The target is a Por secretion system C-terminal sorting domain-containing protein from Chitinophaga sp. CF118, and the sequence used may be a single domain of it. Its binding site combines a face of β-strands with an adjoining loop, and the binder is a 120-residue nanobody (VHH). All complexes described here are computer models, and the binding outcomes drawn from them are predictions, not measurements.

Target sequence: MYRFDGSTGLSGAAKVVVSPNPASSTLVVSTAPTSGAAKKQAASDGWDIREVRLSDKMGNLLRKQLFPAGTSRATINVEGLKPDVYILQTGNGKTFDTQQVIIAR

Starting nanobody: QVQLQESGGGLVQAGGSLRLSCAASGSTSGIFLMGWYRQAPGKEREQVAGILSSGSTNYADSVKGRFTISRDNDTVYLQMNSLKPEDTAVYYCAASALVRGRGYENVRYWGQGTQVTVSS

A model of the two together, with the target as the first chain:
Amino acid sequence: MYRFDGSTGLSGAAKVVVSPNPASSTLVVSTAPTSGAAKKQAASDGWDIREVRLSDKMGNLLRKQLFPAGTSRATINVEGLKPDVYILQTGNGKTFDTQQVIIAR
Amino acid sequence: QVQLQESGGGLVQAGGSLRLSCAASGSTSGIFLMGWYRQAPGKEREQVAGILSSGSTNYADSVKGRFTISRDNDTVYLQMNSLKPEDTAVYYCAASALVRGRGYENVRYWGQGTQVTVSS
């Protein structure tokens, strides 16, 4: 399980960075460039992007996209979604990173 | 296999306060979202408030500034202040989880609901 706050095992770093946030048409999800210790831990875990999921604020799945092994930068289309708060989950095949994202236009 | 136990509903005068609680038990490790929904007679169930595993919160416009959602481990709370007769509804706790099968699936679990009645 992923922890955001950098306590034991995952200190100091999120697994992915999402930009832009707010987004209008696309979200770019990338493995985070972090400090040396956190970066080394992410690399040793073999963290790559295998799956990106976007849900509405009620948790209903709206978009899902799979990515090849070794993906470090993934793009997901959010056109047609109403301006609102959404839930973005990025998975490496074992665990998911969960973030709130905003769509605004 | 998540079980949700709600408590805290009841009858209250307009302008009063209530605090709802929802404890999640069972296989809770995949829960990424917990929240409160409500359904008044003859109306569709609507989202009231949600809280992510990260701590980020969101609220329906009709309750912003009056209701506060918070979390302590696998228990969520809804503090309801300045209650109005329009807040009368059955309030349901819900949890959304990623559950591993052939792939990952979003699974939502519901509590049985607790009645909130706001009299004028």

Residues are numbered sequentially along each chain, not by an antibody scheme. In the starting model, the nanobody covers target strand residues including Arg53, Ile87, Gln89, Phe96 and Gln100, along with the loop from Lys57 to Asn60. Each trial makes one edit to the parent sequence, meaning the best design so far.

## Trial 1: CDR2 position 54

Changing binder Ser54 to Lys gives a predicted loss. The serine only grazes target Thr98, whereas the lysine forms a salt bridge with target Asp97, and the backbone of binder Thr57 gains a hydrogen bond to target Gln100. These added contacts do not explain the loss. Ser54 stays.

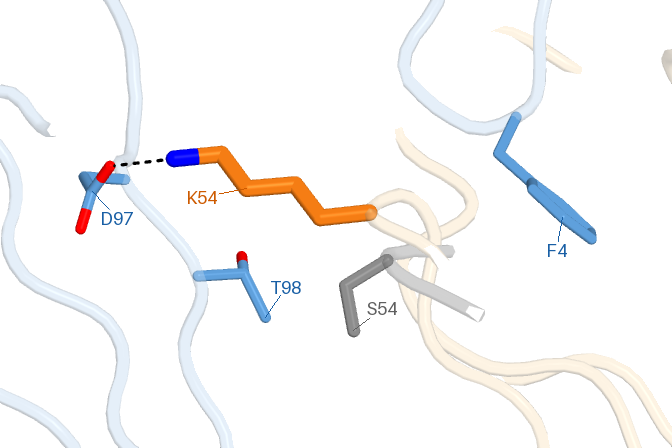
Ser54 to Lys near target Phe4, Asp97 and Thr98, with the old side chain gray, the new one orange and target residues blue. In every panel, a dashed line is a polar contact in that particular model; the text counts only contacts that most of the models share.

## Trial 2: CDR3 position 108

With Arg108 to Asp, the binder is predicted to bind worse. The arginine packs against target Met58 and hydrogen bonds to its backbone and to target Asn60. The short, acidic aspartate holds no lasting contact, and the pose shifts. Binder Phe32, Leu52 and Ser53 find new contacts, but packing on target Gln89, Ile87 and Met58 is lost, suggesting that the arginine helps position the nanobody. It is retained.

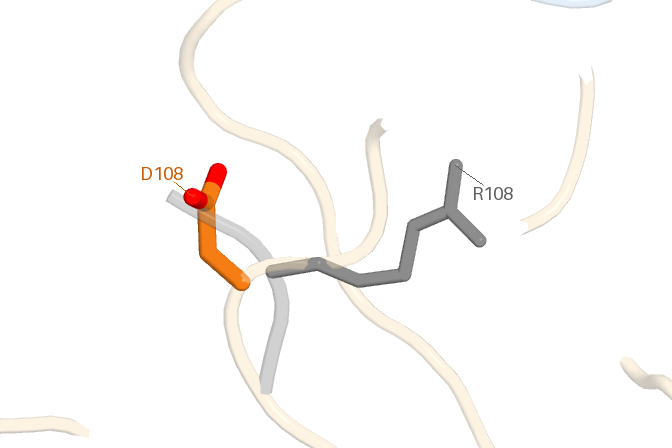
Arg108 to Asp, with the old binder laid onto the new pose and no target residue close enough to draw.

## Trial 3: CDR3 position 98

The edit Leu98 to Phe brings a large predicted loss. Leucine sits against target Arg53, Gln89 and Phe96, while the phenylalanine variant cannot be docked with confidence. A larger, rigid ring may not fit among these side chains. The parent sequence is unchanged.

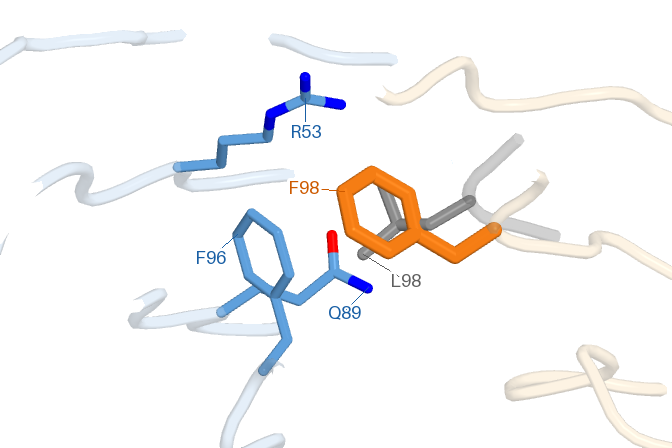
Leu98 to Phe, with target Arg53, Gln89 and Phe96.

## Trial 4: CDR3 position 104

Predicted affinity is higher after Tyr104 to Asp. The tyrosine packs on target Phe96 and hydrogen bonds to the backbone of target Lys94. Aspartate gives up both contacts, keeps the backbone hydrogen bond to target Arg53, and meets target Lys64 through packing and a salt bridge. Pairing with this basic residue plausibly outweighs the losses, which include the contact of binder Leu98 with target Gln89. The variant becomes the parent sequence.

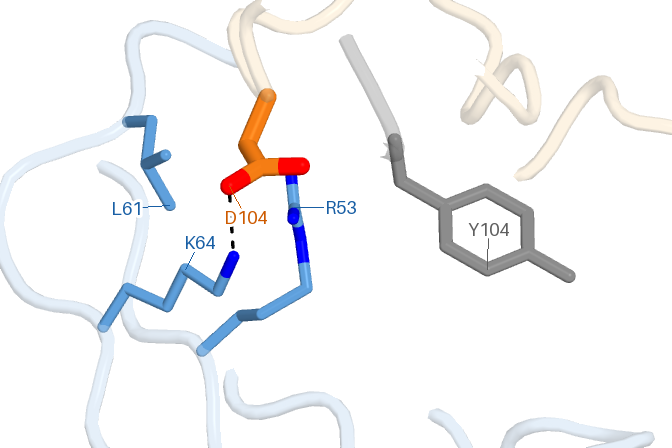
Tyr104 to Asp beside target Arg53, Leu61 and Lys64, with the old binder laid onto the new pose.

## Trial 5: CDR3 position 96

Ser96 to Arg leaves predicted affinity about the same. Serine scarcely reaches target Met58 and Gly59. Arginine hydrogen bonds to both backbones and to target Asn60, and packs on Gly59. However, binder Arg108 loses its hydrogen bond and packing with Met58, so the two arginines appear to compete for one loop. The edit is not kept.

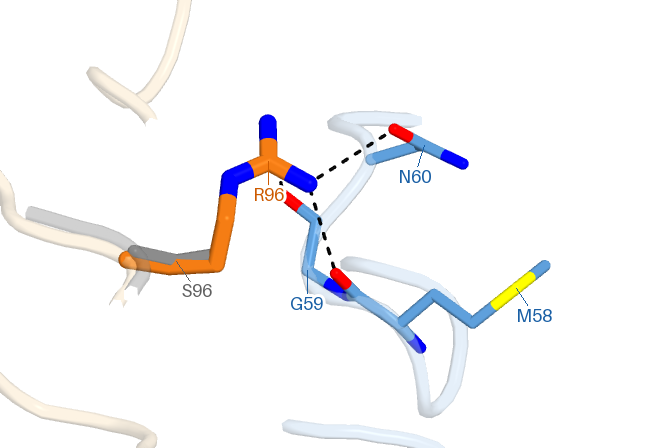
Ser96 to Arg, with target Met58, Gly59 and Asn60.

## Trial 6: CDR3 position 108

The Arg108 to Met variant underperforms in silico. Methionine is long and flexible, but it cannot supply the hydrogen bonds that arginine makes to target Asn60 and the Met58 backbone, and it only brushes Met58. Length alone seems insufficient, and Arg108 remains.

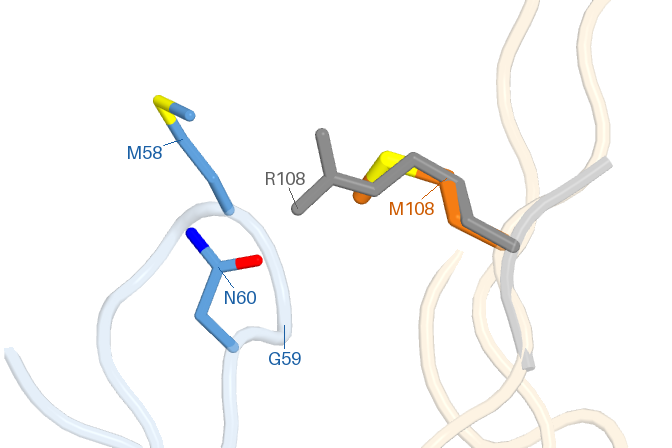
Arg108 to Met, with target Met58, Gly59 and Asn60.

## Trial 7: CDR3 position 108

For Arg108 to Val, predicted affinity is much lower. The short, branched valine forms neither of arginine's hydrogen bonds and has only marginal contact with target Met58. Binder Asp104 also stops packing on target Lys64 and comes near the like-charged target Glu51, which may deepen the loss. All three replacements suggest that this position needs both reach and hydrogen-bond donors, and the arginine is kept.

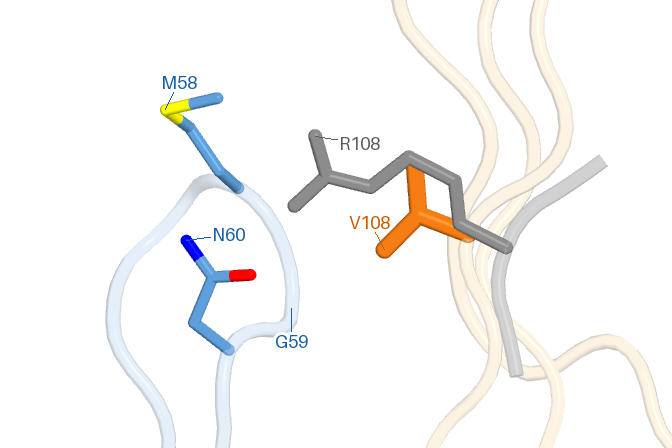
Arg108 to Val, with target Met58, Gly59 and Asn60.

## Trial 8: CDR1 position 32

A binder carrying Phe32 to Leu is predicted to bind far worse. In the parent sequence, the ring rests on target Ile87 and Gln89. With leucine, no reliable pose emerges, possibly because a smaller aliphatic side chain covers too little of this strand surface. Phe32 stays.

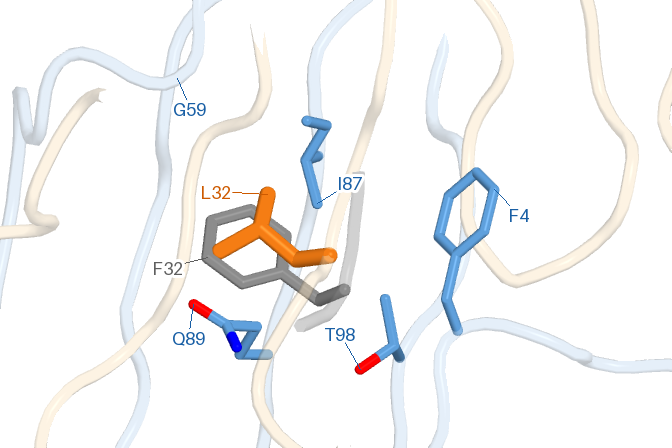
Phe32 to Leu, with target Phe4, Gly59, Ile87, Gln89 and Thr98.

## Trial 9: CDR3 position 104

Asp104 to Ser results in a predicted loss. Serine preserves the backbone hydrogen bond to target Arg53 but loses the packing and salt bridge with target Lys64. Elsewhere, binder Asn58 gains contact with target Lys57, and binder Arg108 stops packing on target Met58. Since both tyrosine and serine fare worse, the negative charge probably matters more than small size. Asp104 is retained.

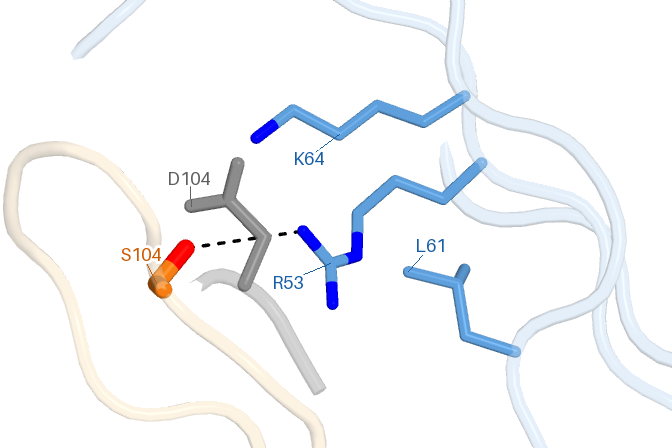
Asp104 to Ser, with target Arg53, Leu61 and Lys64.

## Trial 10: CDR1 position 33

Predicted affinity falls sharply with Leu33 to Phe. Leucine lies against two hydrophobic target residues, Met58 and Ile87, whereas the modeled placement of the phenylalanine variant is uncertain. The ring is hydrophobic too, so its bulk or shape is the likelier problem. The edit is dropped.

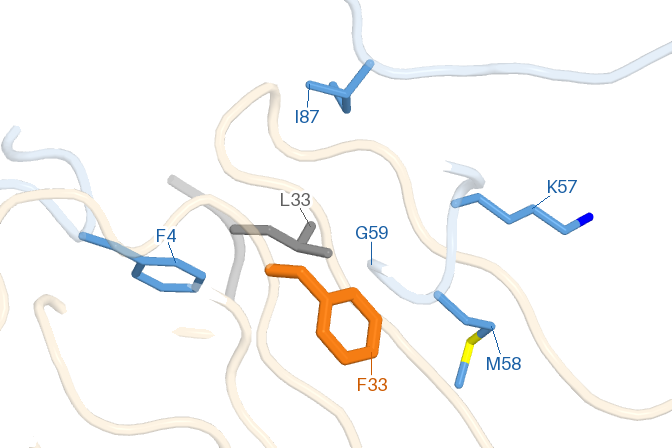
Leu33 to Phe, with target Phe4, Lys57, Met58, Gly59 and Ile87.

## Trial 11: CDR2 position 58

The Asn58 to Phe variant outperforms the parent sequence in silico. Asparagine here contacts only target Val85, while phenylalanine spans Val85 and target Lys57. A broad nonpolar ring likely suits the valine and the hydrocarbon stem of the lysine. Binder Phe32 also gains packing on target Gly59, and framework Gln47 of the binder hydrogen bonds to the Lys57 backbone. Phe58 joins Asp104 in the parent sequence.

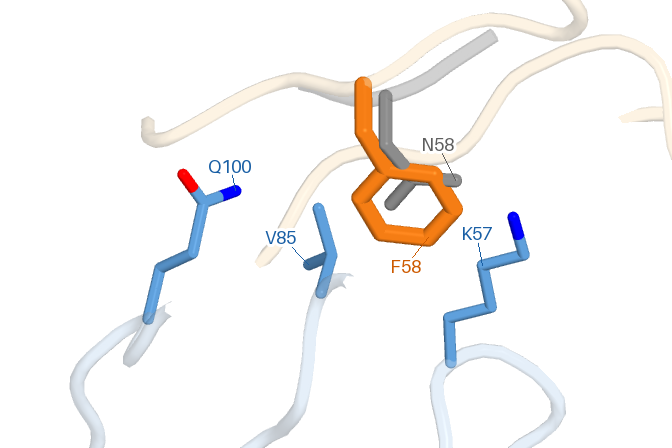
Asn58 to Phe, with target Lys57, Val85 and Gln100.

## Trial 12: CDR2 position 56

Ser56 to Ala produces no clear predicted gain or loss. Both small side chains pack against target Gln100, so the serine hydroxyl appears to contribute little. The parent sequence keeps Ser56.

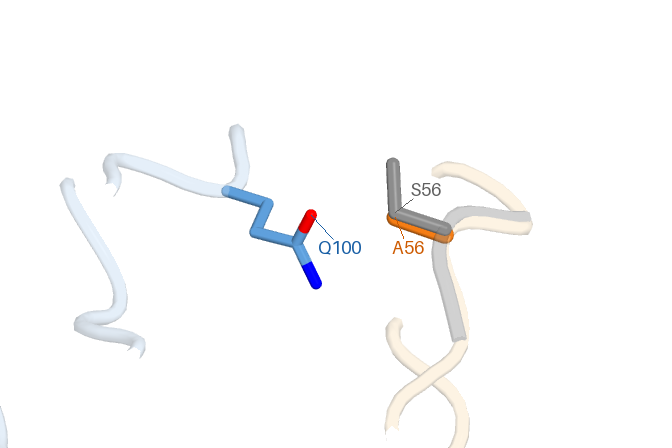
Ser56 to Ala, with target Gln100.

## Trial 13: CDR3 position 103

After Gly103 to Gln, the binder is predicted to bind about as well as before. The backbone hydrogen bond to target Lys64 persists, and another forms to target Arg53. That addition may be offset, as binder Phe32 loses contact with target Gly59 and binder Ser96 loses a hydrogen bond to the target Met58 backbone. Gly103 remains.

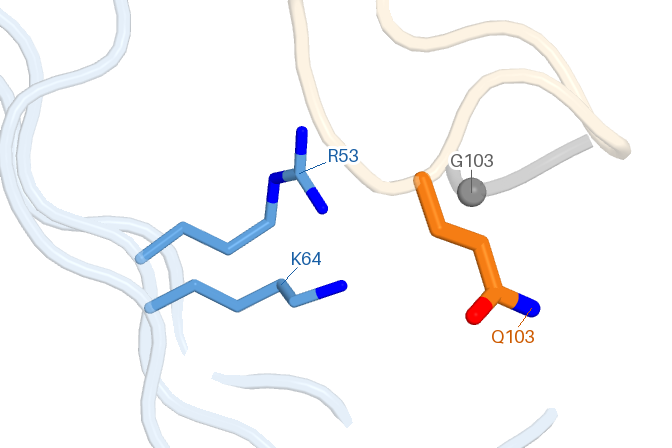
Gly103 to Gln, with target Arg53 and Lys64.

## Trial 14: CDR1 position 32

Phe32 to Ile causes a large predicted loss. The ring bridges target Gly59, Ile87 and Gln89, but isoleucine reaches only Gln89. Hydrogen bonds from binder Ser96 to the target Met58 backbone and from binder Asn106 to target Arg53 also disappear. As with leucine, hydrophobicity seems inadequate without the ring's breadth, and Phe32 is kept.

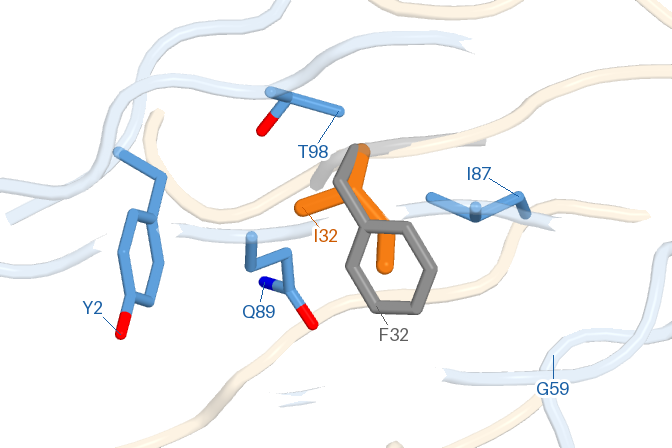
Phe32 to Ile, with target Tyr2, Gly59, Ile87, Gln89 and Thr98.

## Trial 15: CDR1 position 32

The Phe32 to Asn variant underperforms by a wide margin in silico. A small polar amide replaces the ring that covers target Gly59, Ile87 and Gln89, and the model yields no dependable binding arrangement. This again points to a need for a broad, flat side chain. The parent sequence stands.

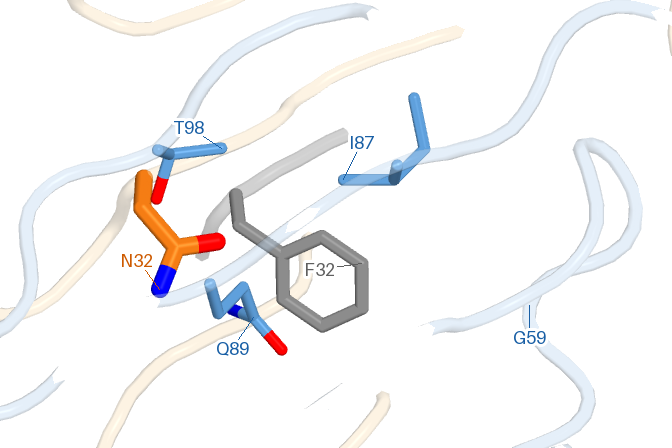
Phe32 to Asn, with target Gly59, Ile87, Gln89 and Thr98.

## Trial 16: CDR1 position 33

Predicted affinity is lower with Leu33 to Lys. Lysine still packs on target Ile87 and adds a hydrogen bond to the target Lys57 backbone, but gives up leucine's contact with target Met58. Binder Phe32, Gln47 and Ser96 each lose a contact with the same loop. Together with the phenylalanine result, this suggests that a compact nonpolar side chain fits best, and Leu33 stays.

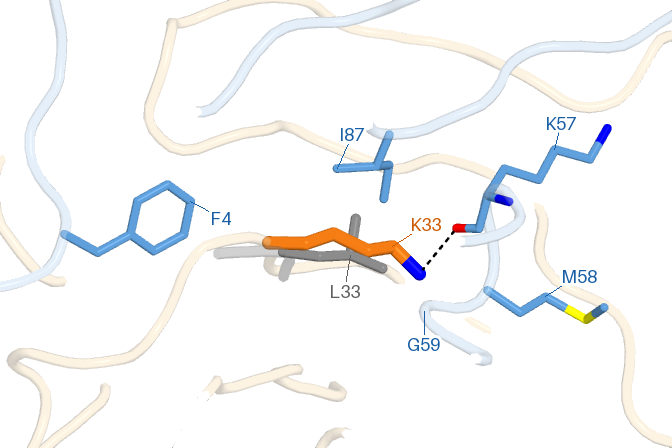
Leu33 to Lys, with target Phe4, Lys57, Met58, Gly59 and Ile87.

## Trial 17: CDR2 position 53

Ser53 to Val leaves predicted binding essentially unchanged. Serine lightly touches target Phe4, Gly6 and Thr98, while valine packs more closely on Thr98. This extra contact apparently adds too little to matter, and the edit is not carried forward.

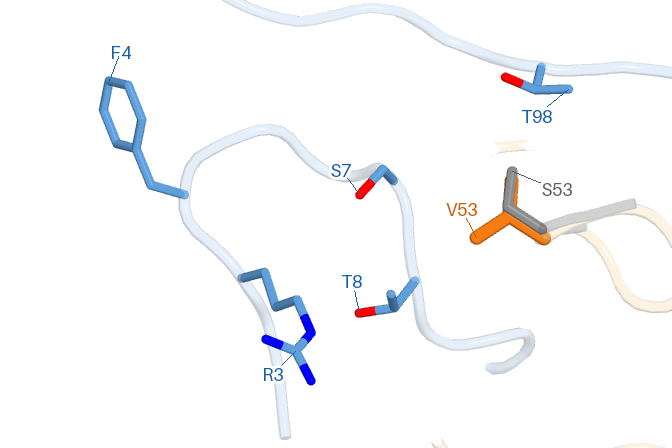
Ser53 to Val, with target Arg3, Phe4, Ser7, Thr8 and Thr98.

## The resulting design

The best design overall comes from trial 11 and carries Tyr104 to Asp and Asn58 to Phe. It is predicted to bind far better than the starting nanobody, and its interface is modeled with confidence.

Final nanobody: QVQLQESGGGLVQAGGSLRLSCAASGSTSGIFLMGWYRQAPGKEREQVAGILSSGSTFYADSVKGRFTISRDNDTVYLQMNSLKPEDTAVYYCAASALVRGRGDENVRYWGQGTQVTVSS

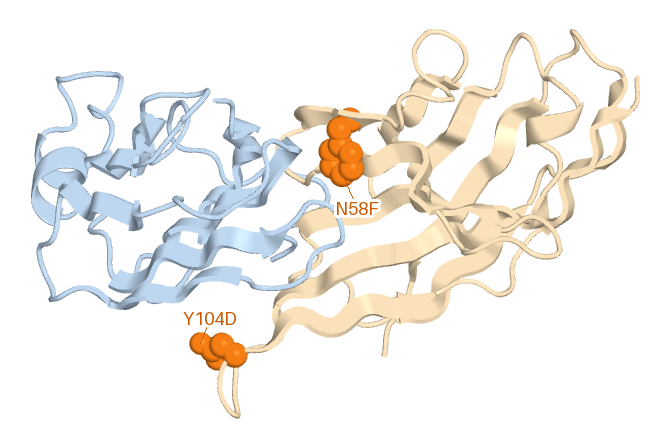
The final complex, with the target pale blue, the binder pale orange and side chains that differ from the start as orange spheres.

## What the predictions favor

At the core, the predictions favor close-fitting nonpolar side chains. Binder Phe32 provides an aromatic face across target Gly59, Ile87 and Gln89, and Leu33 fits against target Met58 and Ile87. Binder Leu98 rests on target Arg53 and Phe96, while a ring at binder position 58 covers target Lys57 and Val85.

Around this core, polar partners are preferred. Binder Arg108 provides long-reaching hydrogen-bond donors for the target Met58 backbone and Asn60. Binder Asn106, which is not varied, bonds to target Arg53, Ser55 and the Gly59 backbone. Aspartate is the best residue tried at binder position 104, although the reason is less secure: the final model lacks its earlier salt bridge to target Lys64 and places it near target Glu51.

The predictions argue against smaller, nonaromatic residues at binder position 32, phenylalanine at 33 or 98, lysine at 33 or 54, and removing the arginine at 108. The edits tried at 53, 56, 96 and 103 are tolerated but bring no predicted gain, so an added contact is best judged together with any that it displaces.